The target is a bacterial HTH merR-type domain-containing protein.

Target sequence: MDQKQVFTTGEVAGLLHIHQTTVIDWAKKGFVKSYRTPGGHRRIEKESLLMFLHCHKMPIPAELESRNKPAENPALLEHRRPHIIR

Starting nanobody, numbered sequentially along the chain: QVQLVESVGGLVQPGDSLRLSCAASGPNFRLEPSAWFRQVPGKEREFVSHITFNGILKYADSVEGRFTISRDSAKRTVYLQMNTLAPEDTAAYYCAAVYVLTGSGSGHNSRSSWGQGTLVTVSS

The predicted pose of the binder on its target:
């Protein structure tokens, strides 16, 4: 898999169309996982960001899309029946 | 690589409680953020509950006060305690988690996984 796994705060801000200070705030508060490089630059981990975006119903840019998204299973949903009558 | 398997859901009555679990299995990993989602046929998947990276618990407005998310890190299992169930809670429930592969020593080894889903039916 050769997908990009980490992003700078500027890249995330650009992809989400938000201010970079908002992304920095998320990282500082621990809402998304991040680390600093030896040069002091912050990196946002993709999978943590995706979980946060899903949980807050934010649009997911194509650049962040994961192939690990759950498959919808219509057969599971269609076999549902209430069997208890009281 | 890491597999998430939800517990068997069920058919219950209004007002009942049900606890779902989501067990993660695989070699050499650590669980991190975890979440539950649900989907009613013909509707988009909706958020139910989330444990953030730093351990903060979040809930959808429709379930807050009735549902509780928790995690047992030693068992690598995420739970959803559902109390005061109503017909509107009928859905397929999916767990999701971010995990870190521990054999590399790099934060670049974060991955995510989703369960196959489990059906909860609350009679009307």
């Amino acid at each position: 898999m050769d997908q990009k796994q980490v992003f700078t705060t500027g890249e995330v801000a650009g992809l989400l169309h938000i201010h970079q200070t908002t992304v920095i705030d998320w990282a500082k508060k621990g809402f998304v996982k991040s680390y600093r490089t030896p040069g002091g630059h912050r990196r946002i981990e993709k999978e943590s960001l995706l979980m946060f975006l899903h949980c807050h119903k934010m649009p997911i840019p194509a650049e962040l899309e994961s192939r690990n998204k759950p498959a919808e299973n219509p057969a599971l949903l269609e076999h549902r029946r209430p069997h208890i009558i009281r | 690589q890491v597999q998430l398997v939800e517990s068997v859901g069920g058919l219950v009555q209004p007002g009942d409680s049900l606890r779902l679990s989501c067990a993660a299995s695989g070699p050499n990993f650590r669980l991190e953020p975890s979440a539950w989602f649900r989907q009613v046929p013909g509707k988009e998947r909706e958020f139910v509950s989330h444990i953030t990276f730093n351990g903060i618990l979040k809930y959808a407005d429709s379930v807050e006060g009735r549902f509780t998310i928790s995690r047992d890190s030693a068992k690598r299992t995420v739970y959803l305690q559902m109390n005061t169930l109503a017909p509107e809670d009928t859905a397929a429930y999916y767990c999701a988690a971010v995990y870190v592969l521990t054999g590399s020593g790099s934060g670049h080894n974060s991955r995510s996984s989703w369960g196959q889903g489990t059906l909860v039916t609350v009679s009307s």

All structures and outcomes described here come from computation rather than measurement.

The first design changes binder Phe53 to Trp in CDR2. The starting nanobody has no reliable placement, so its contacts are unknown. With this substitution, the predicted association seems to hold. Trp53 lies against target Lys33, apparently adding too little to matter, and the start remains the running best.

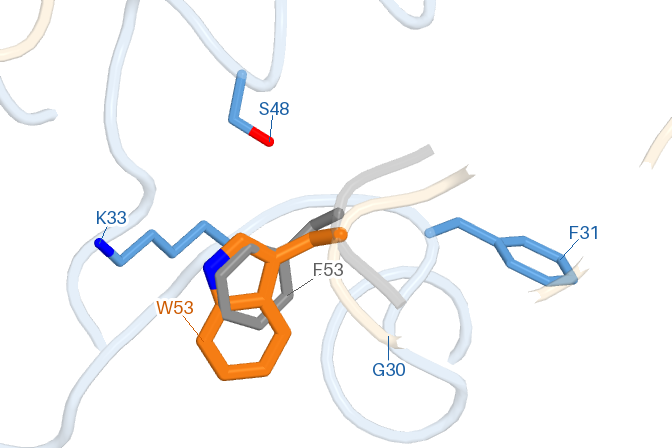
Binder Phe53 (gray) to Trp (orange), with target Gly30, Phe31, Lys33 and Ser48 in blue. The close-ups each come from a single predicted structure, whose polar contacts are dashed; the description keeps to bonds found in a majority of the models.

The second design combines Arg30 to Lys in CDR1 with Ala96 to Ser, Arg111 to Tyr and Ser112 to Asp in CDR3. If these substitutions were made, binding would be expected to suffer. The placement stays uncertain, so no contact explains the decline, and the set is dropped.

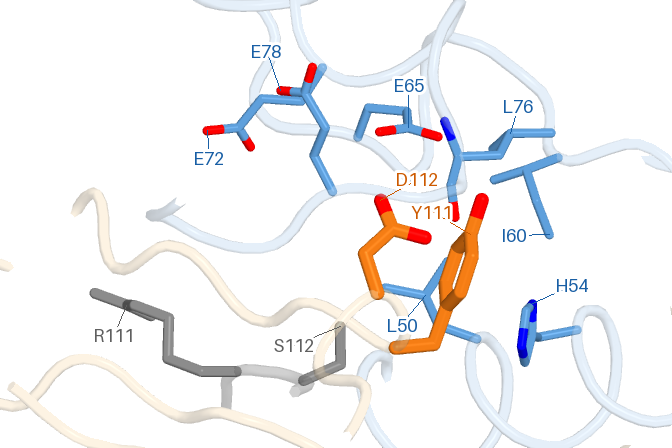
Arg111 to Tyr and Ser112 to Asp, with the old binder overlaid on the new pose and target residues including Leu50, His54 and Glu65.

The third design changes binder Phe53 to Pro. This variant's modelled grip is looser than before. It has no dependable contacts to interpret, though proline may constrain CDR2 in a way that neither aromatic residue does. Phe53 stays.

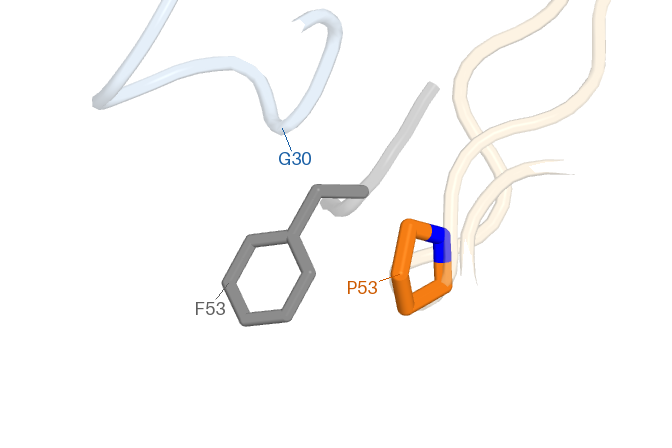
Phe53 to Pro near target Gly30, with the old binder overlaid on the new pose.

The fourth design changes Arg111 to Lys in CDR3. Predicted binding is preserved. Lys111 keeps the positive charge and only grazes target Glu47, which may be why little changes. The start is still the running best.

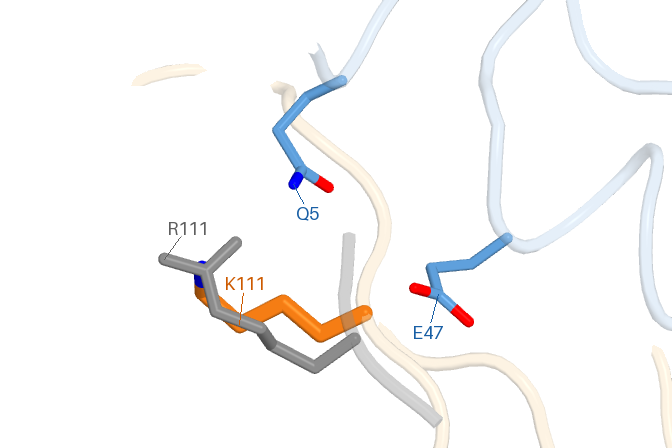
Arg111 to Lys, with target Gln5 and Glu47.

The fifth design joins Phe53 to Trp and Lys58 to Ile in CDR2 with Val100 to Ile and Ser110 to Tyr in CDR3. With these, the computed association seems to deteriorate, and none is kept. No clear pose emerges. Trp53 is tolerated alone, so the cost probably lies in the other substitutions or the combination.

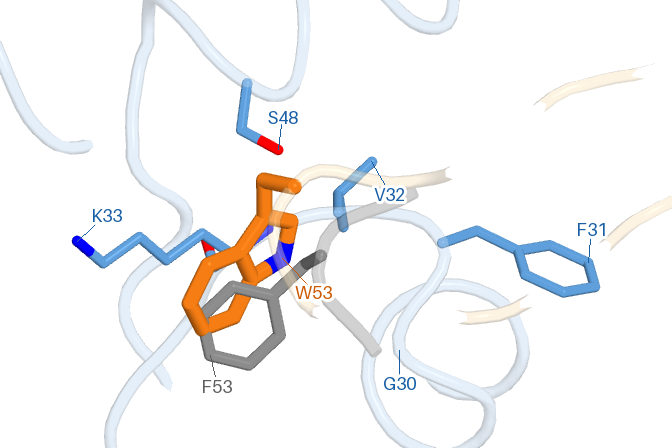
Phe53 to Trp within the combined design, with target Gly30 through Lys33 and Ser48.

The sixth design changes Gly107 to Lys in CDR3. If this substitution were made, binding is predicted to be essentially untouched. The lysine finds no consistent partner on the target, a likely reason for its small effect, and is not carried forward.

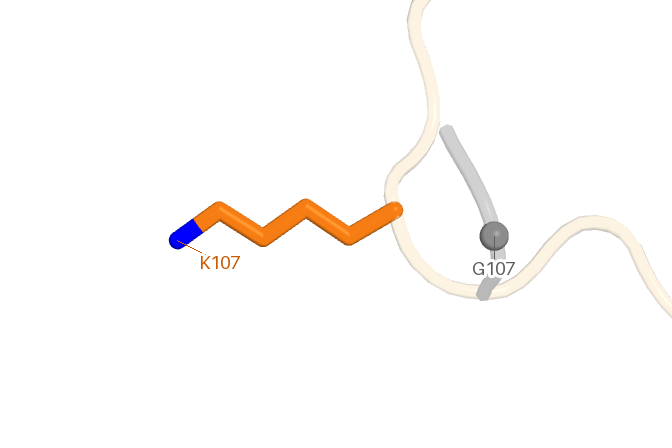
Gly107 to Lys, with the old binder overlaid on the new pose and no target residue near enough to draw.

The seventh design makes Glu32 to Gln in CDR1, Ile56 to Val in CDR2, and Gly107 to Ser and Ser112 to Glu in CDR3. Its predicted grip is looser than that of the start, which is retained. The binder's position remains unresolved, and no single substitution can be blamed.

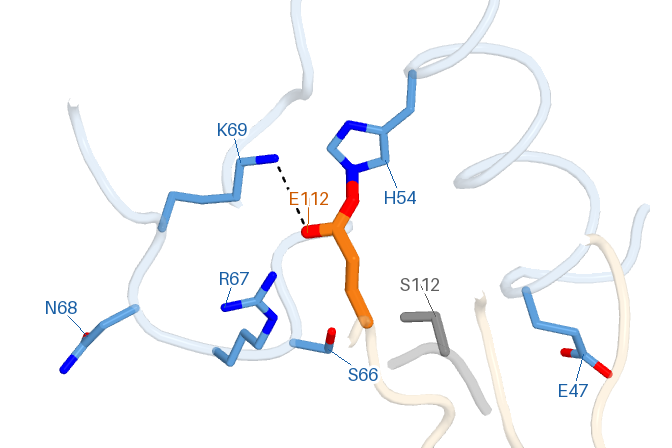
Ser112 to Glu, with target Glu47, His54 and Ser66 through Lys69.

The eighth design combines Phe53 to Trp, Ile56 to Leu and Lys58 to Ile in CDR2 with Arg111 to Lys in CDR3. Predicted binding is improved, and this becomes the running best. A defined pose now places CDR2 on a target loop. Binder Trp53 hydrogen-bonds to the backbone of target Gly30 and rests against Gly30 and Lys33. Binder Leu56 and Ile58 both meet target Phe31, while Lys111 just brushes target Glu47. Nonpolar side chains around the phenyl ring plausibly help anchor the binder, but the gain belongs to the set as a whole.

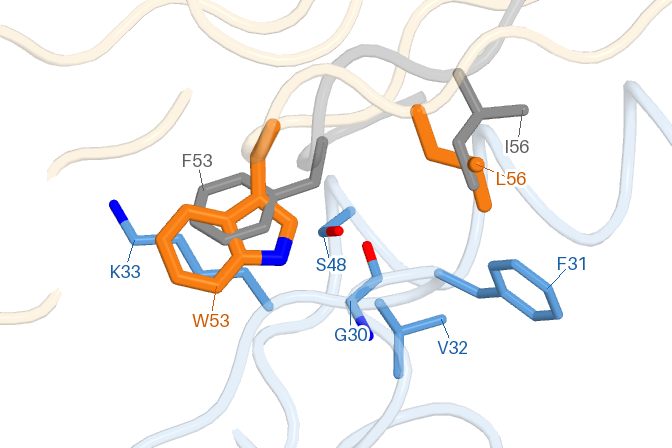
Phe53 to Trp and Ile56 to Leu, with target Gly30 through Lys33 and Ser48.

The ninth design changes Glu32 to Leu in CDR1, where the glutamate lies against target Lys33 and forms a salt bridge with it. With leucine, the modelled association seems to deteriorate. The pose becomes uncertain, suggesting that a nonpolar side chain cannot stand in for the charge pair. Glu32 stays.

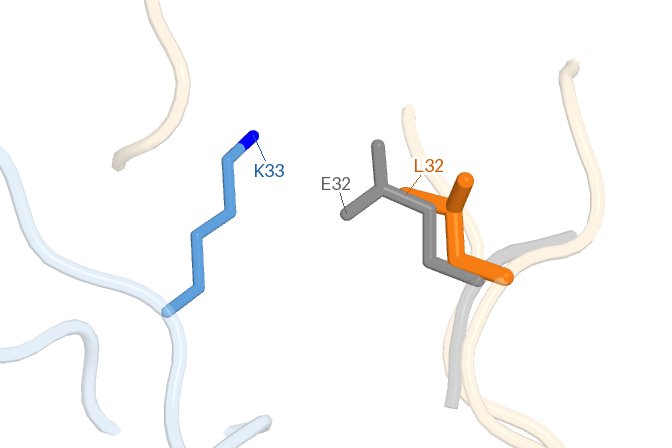
Glu32 to Leu, with target Lys33.

The tenth design changes binder Leu56, which touches target Phe31, to Met. Were this done, binding would be expected to stay about the same. Met56 still meets the ring, as another nonpolar side chain might. The pose shifts, bringing binder Ala96 against target Met51 and ending the packing of binder Glu32 against target Lys33. Leu56 is retained.

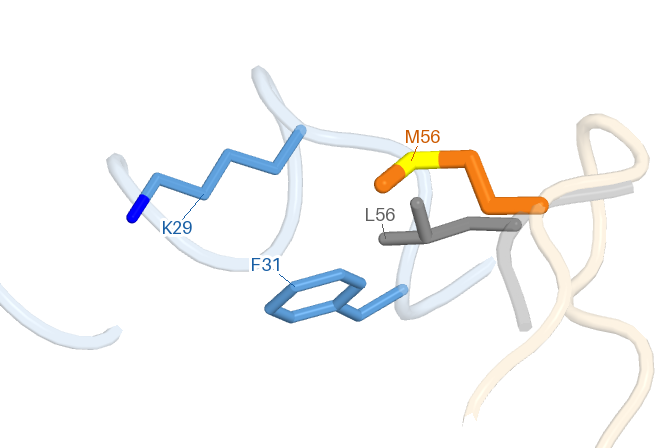
Leu56 to Met, with target Lys29 and Phe31.

The eleventh design changes Ser110 to Asp in CDR3. The serine hydrogen-bonds to target Glu45 and sits against Glu47. The variant's computed grip is no tighter or looser than before. Asp110 keeps the Glu47 contact and forms a salt bridge with target Lys33, but lies near the like charge of Glu45. In the shifted pose, binder Asn54 gains a backbone hydrogen bond with target Gly30, and binder His108 gains hydrogen bonds to target Tyr35 and Glu45. Binder Glu32, however, loses its hold on Lys33. Gains and losses appear to cancel, and Ser110 stays.

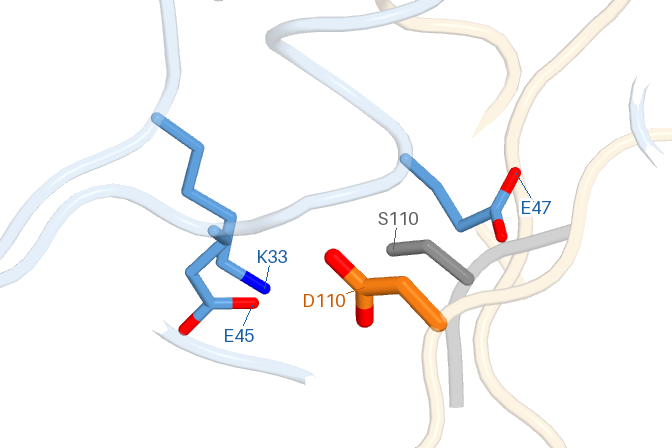
Ser110 to Asp, with target Lys33, Glu45 and Glu47.

The twelfth design changes Ser112 to Gln in CDR3, replacing a residue that hydrogen-bonds to target Glu47. Predicted binding is impaired, and the substitution is dropped. The binder can no longer be placed reliably; perhaps the longer polar side chain cannot reproduce the serine's bond.

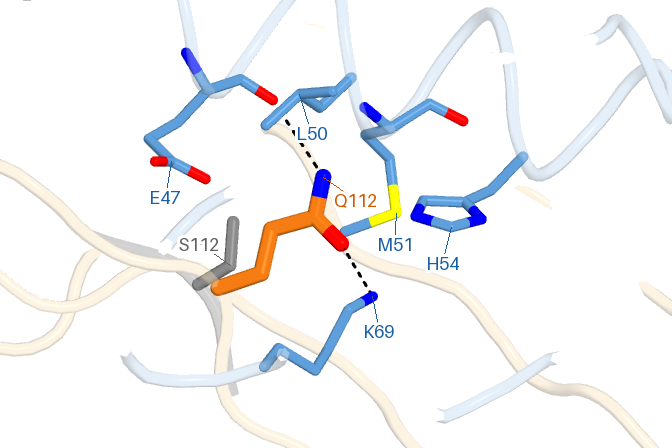
Ser112 to Gln, with target Glu47, Leu50, Met51, His54 and Lys69.

The thirteenth design changes Arg30 to Tyr in CDR1, where the arginine sits near another positive charge, target Lys33. With tyrosine, the predicted association seems to deteriorate sharply. No trustworthy pose remains. The contacts do not explain this, since removing a repulsion would ordinarily help. Arg30 is kept.

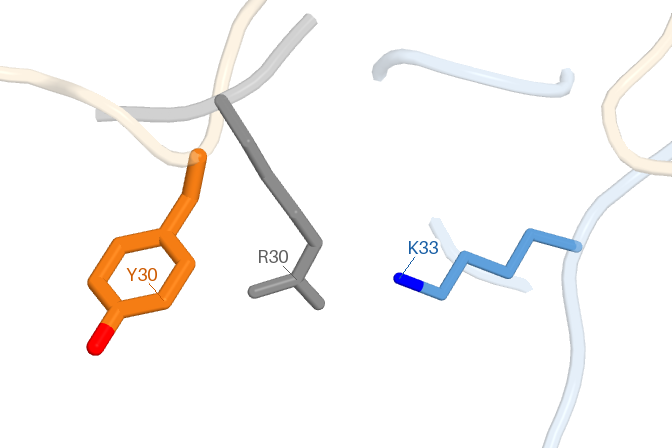
Arg30 to Tyr near target Lys33, with the variant overlaid on the earlier pose.

The fourteenth design makes Thr52 to Trp and Leu56 to Val in CDR2, with Ala96 to Ile and Val98 to Thr in CDR3. Thr52 and Leu56 both touch target Phe31, Ala96 grazes target Met51, and Val98 rests on target Glu47 and Met51. If these substitutions were made, binding would be severely compromised, according to the prediction. The pose is lost and the set is discarded. Crowding by the larger residues or loss of nonpolar contact could be responsible, but the effects cannot be separated.

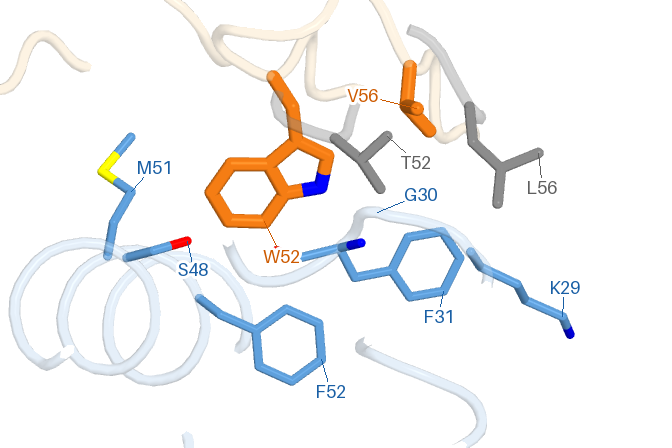
Thr52 to Trp and Leu56 to Val, with target residues including Phe31, Ser48, Met51 and Phe52.

The fifteenth design returns binder Leu56, beside target Phe31, to Ile. Its modelled grip is much the same as before, so Leu56 stays. Ile56 also contacts Phe31. As the pose shifts, binder Ser112 gains a backbone hydrogen bond to target Asn68, and binder Trp53 stops packing against target Gly30. This reversal suggests that leucine itself is not essential to the eighth design's gain.

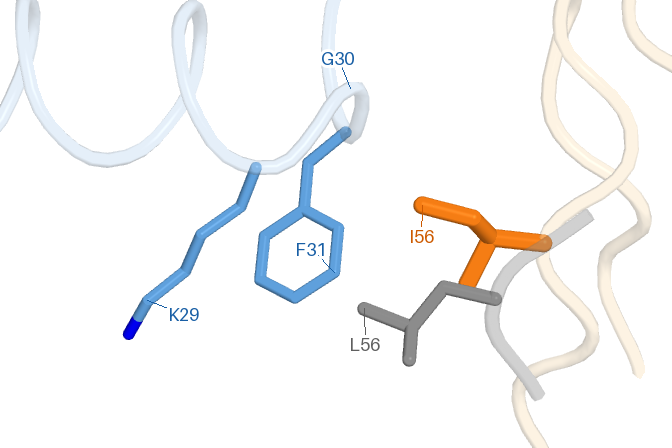
Leu56 to Ile, with target Lys29, Gly30 and Phe31.

The sixteenth design changes binder Ser112, the hydrogen-bond partner of target Glu47, to Leu. Computed binding is improved, making this the running best. The binder adopts a different pose, with Leu112 against Met51 and His54 on a target helix. Because the similarly sized but polar glutamine fares worse, nonpolar character probably matters more here than reach alone.

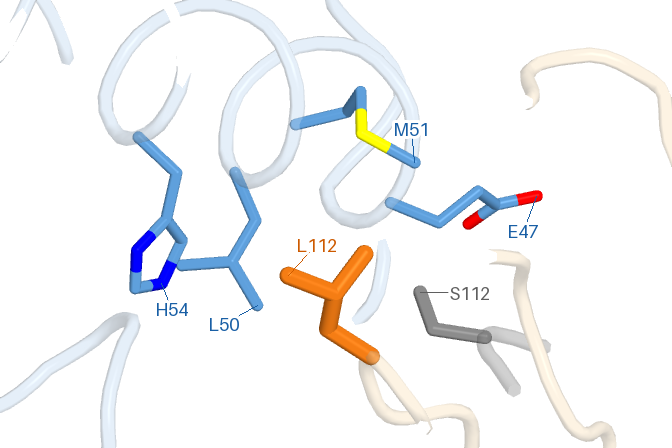
Ser112 to Leu, with target Glu47, Leu50, Met51 and His54.

The seventeenth design changes His50 to Tyr in CDR2, where the histidine contacts target Met51 and Cys55. With tyrosine, the predicted association seems to hold. Tyr50 lies against target Cys55 and His56 and hydrogen-bonds to the latter. The accompanying shift costs binder Trp53 its packing and hydrogen bond with target Val32, and binder Ser110 its hydrogen bond to target Glu47. The exchange appears even, and His50 stays.

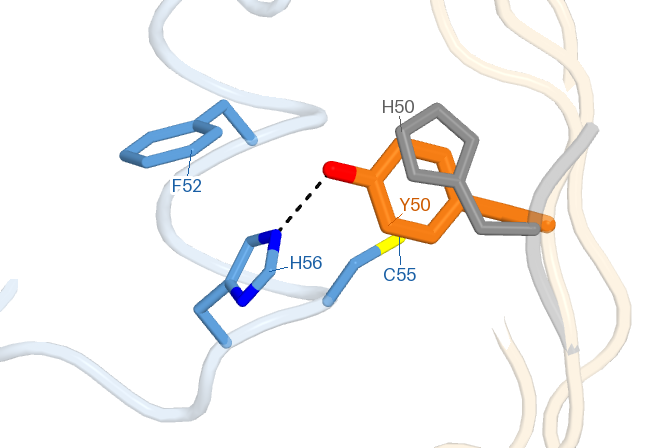
His50 to Tyr near target Phe52, Cys55 and His56, with the old binder overlaid on the new pose.

The eighteenth design changes Pro33 to Glu in CDR1, where the proline rests on target Ser48 and Met51. If this substitution were made, binding would be expected to improve greatly, and it is carried forward. Binder Glu33 touches Ser48 and hydrogen-bonds to it, which proline's side chain cannot do. The pose shifts so that binder Glu32 regains its packing and salt bridge with target Lys33, and framework Arg45 hydrogen-bonds to target His54. Target Glu47 loses a salt bridge with binder Arg30 and a hydrogen bond with binder Ser110, and Trp53 no longer packs against target Val32. The new polar contacts, perhaps aided by a freer CDR1 backbone, seem to outweigh these losses.

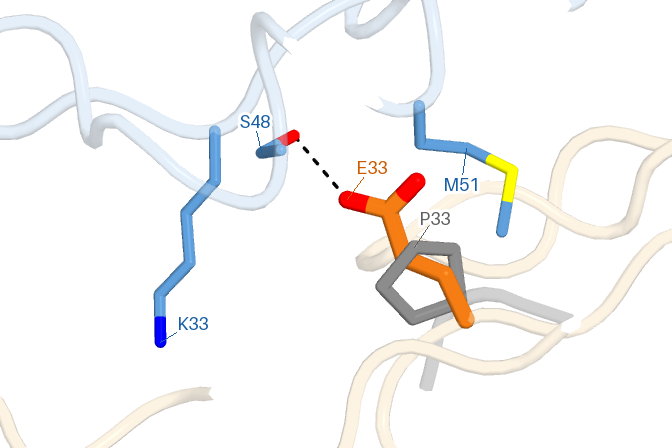
Pro33 to Glu near target Lys33, Ser48 and Met51, with the old binder overlaid on the new pose.

This is the best design overall, with a confidently modelled interface and far better predicted binding than the start. It carries Pro33 to Glu, Phe53 to Trp, Ile56 to Leu, Lys58 to Ile, Arg111 to Lys and Ser112 to Leu.

Final sequence: QVQLVESVGGLVQPGDSLRLSCAASGPNFRLEESAWFRQVPGKEREFVSHITWNGLLIYADSVEGRFTISRDSAKRTVYLQMNTLAPEDTAAYYCAAVYVLTGSGSGHNSKLSWGQGTLVTVSS

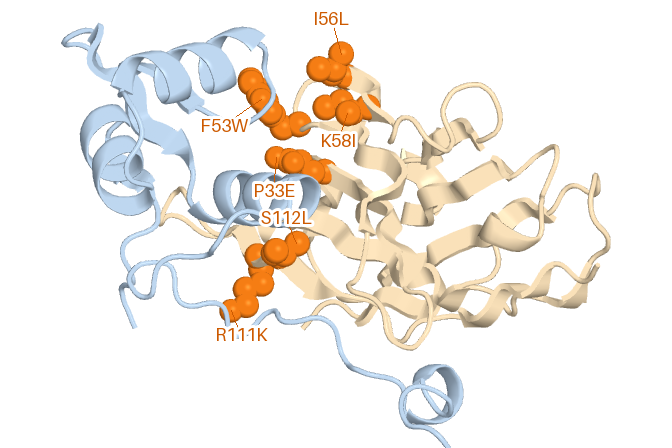
The final complex, with the target pale blue, the binder pale orange and side chains that differ from the start as orange spheres.

The predictions favor a binder that covers two target surfaces with largely nonpolar side chains. At the loop around target Phe31, binder Leu56 and Ile58 meet the ring, with Met or Ile also tolerated at 56, while Trp53 hydrogen-bonds to the target backbone at Gly30 and Val32. Along the target helix from Glu47 to Cys55, binder Ala35, His50, Val98 and Leu112 supply packing, joined by framework Phe37, Phe47 and Trp114. Around these surfaces, the favored contacts are polar: binder Glu33 with target Ser48, binder Glu32 with target Lys33, binder Glu44 with target Lys57, and binder His108 with target Glu45.

In the backgrounds tried, the predictions disfavor Tyr at binder position 30, Leu at 32, Pro at 53 and Gln at 112, as well as the joint replacement of Thr52, Leu56, Ala96 and Val98. They also give little reward for new polar contacts, such as those of Asp110 or Tyr50, that come at the cost of comparable ones elsewhere.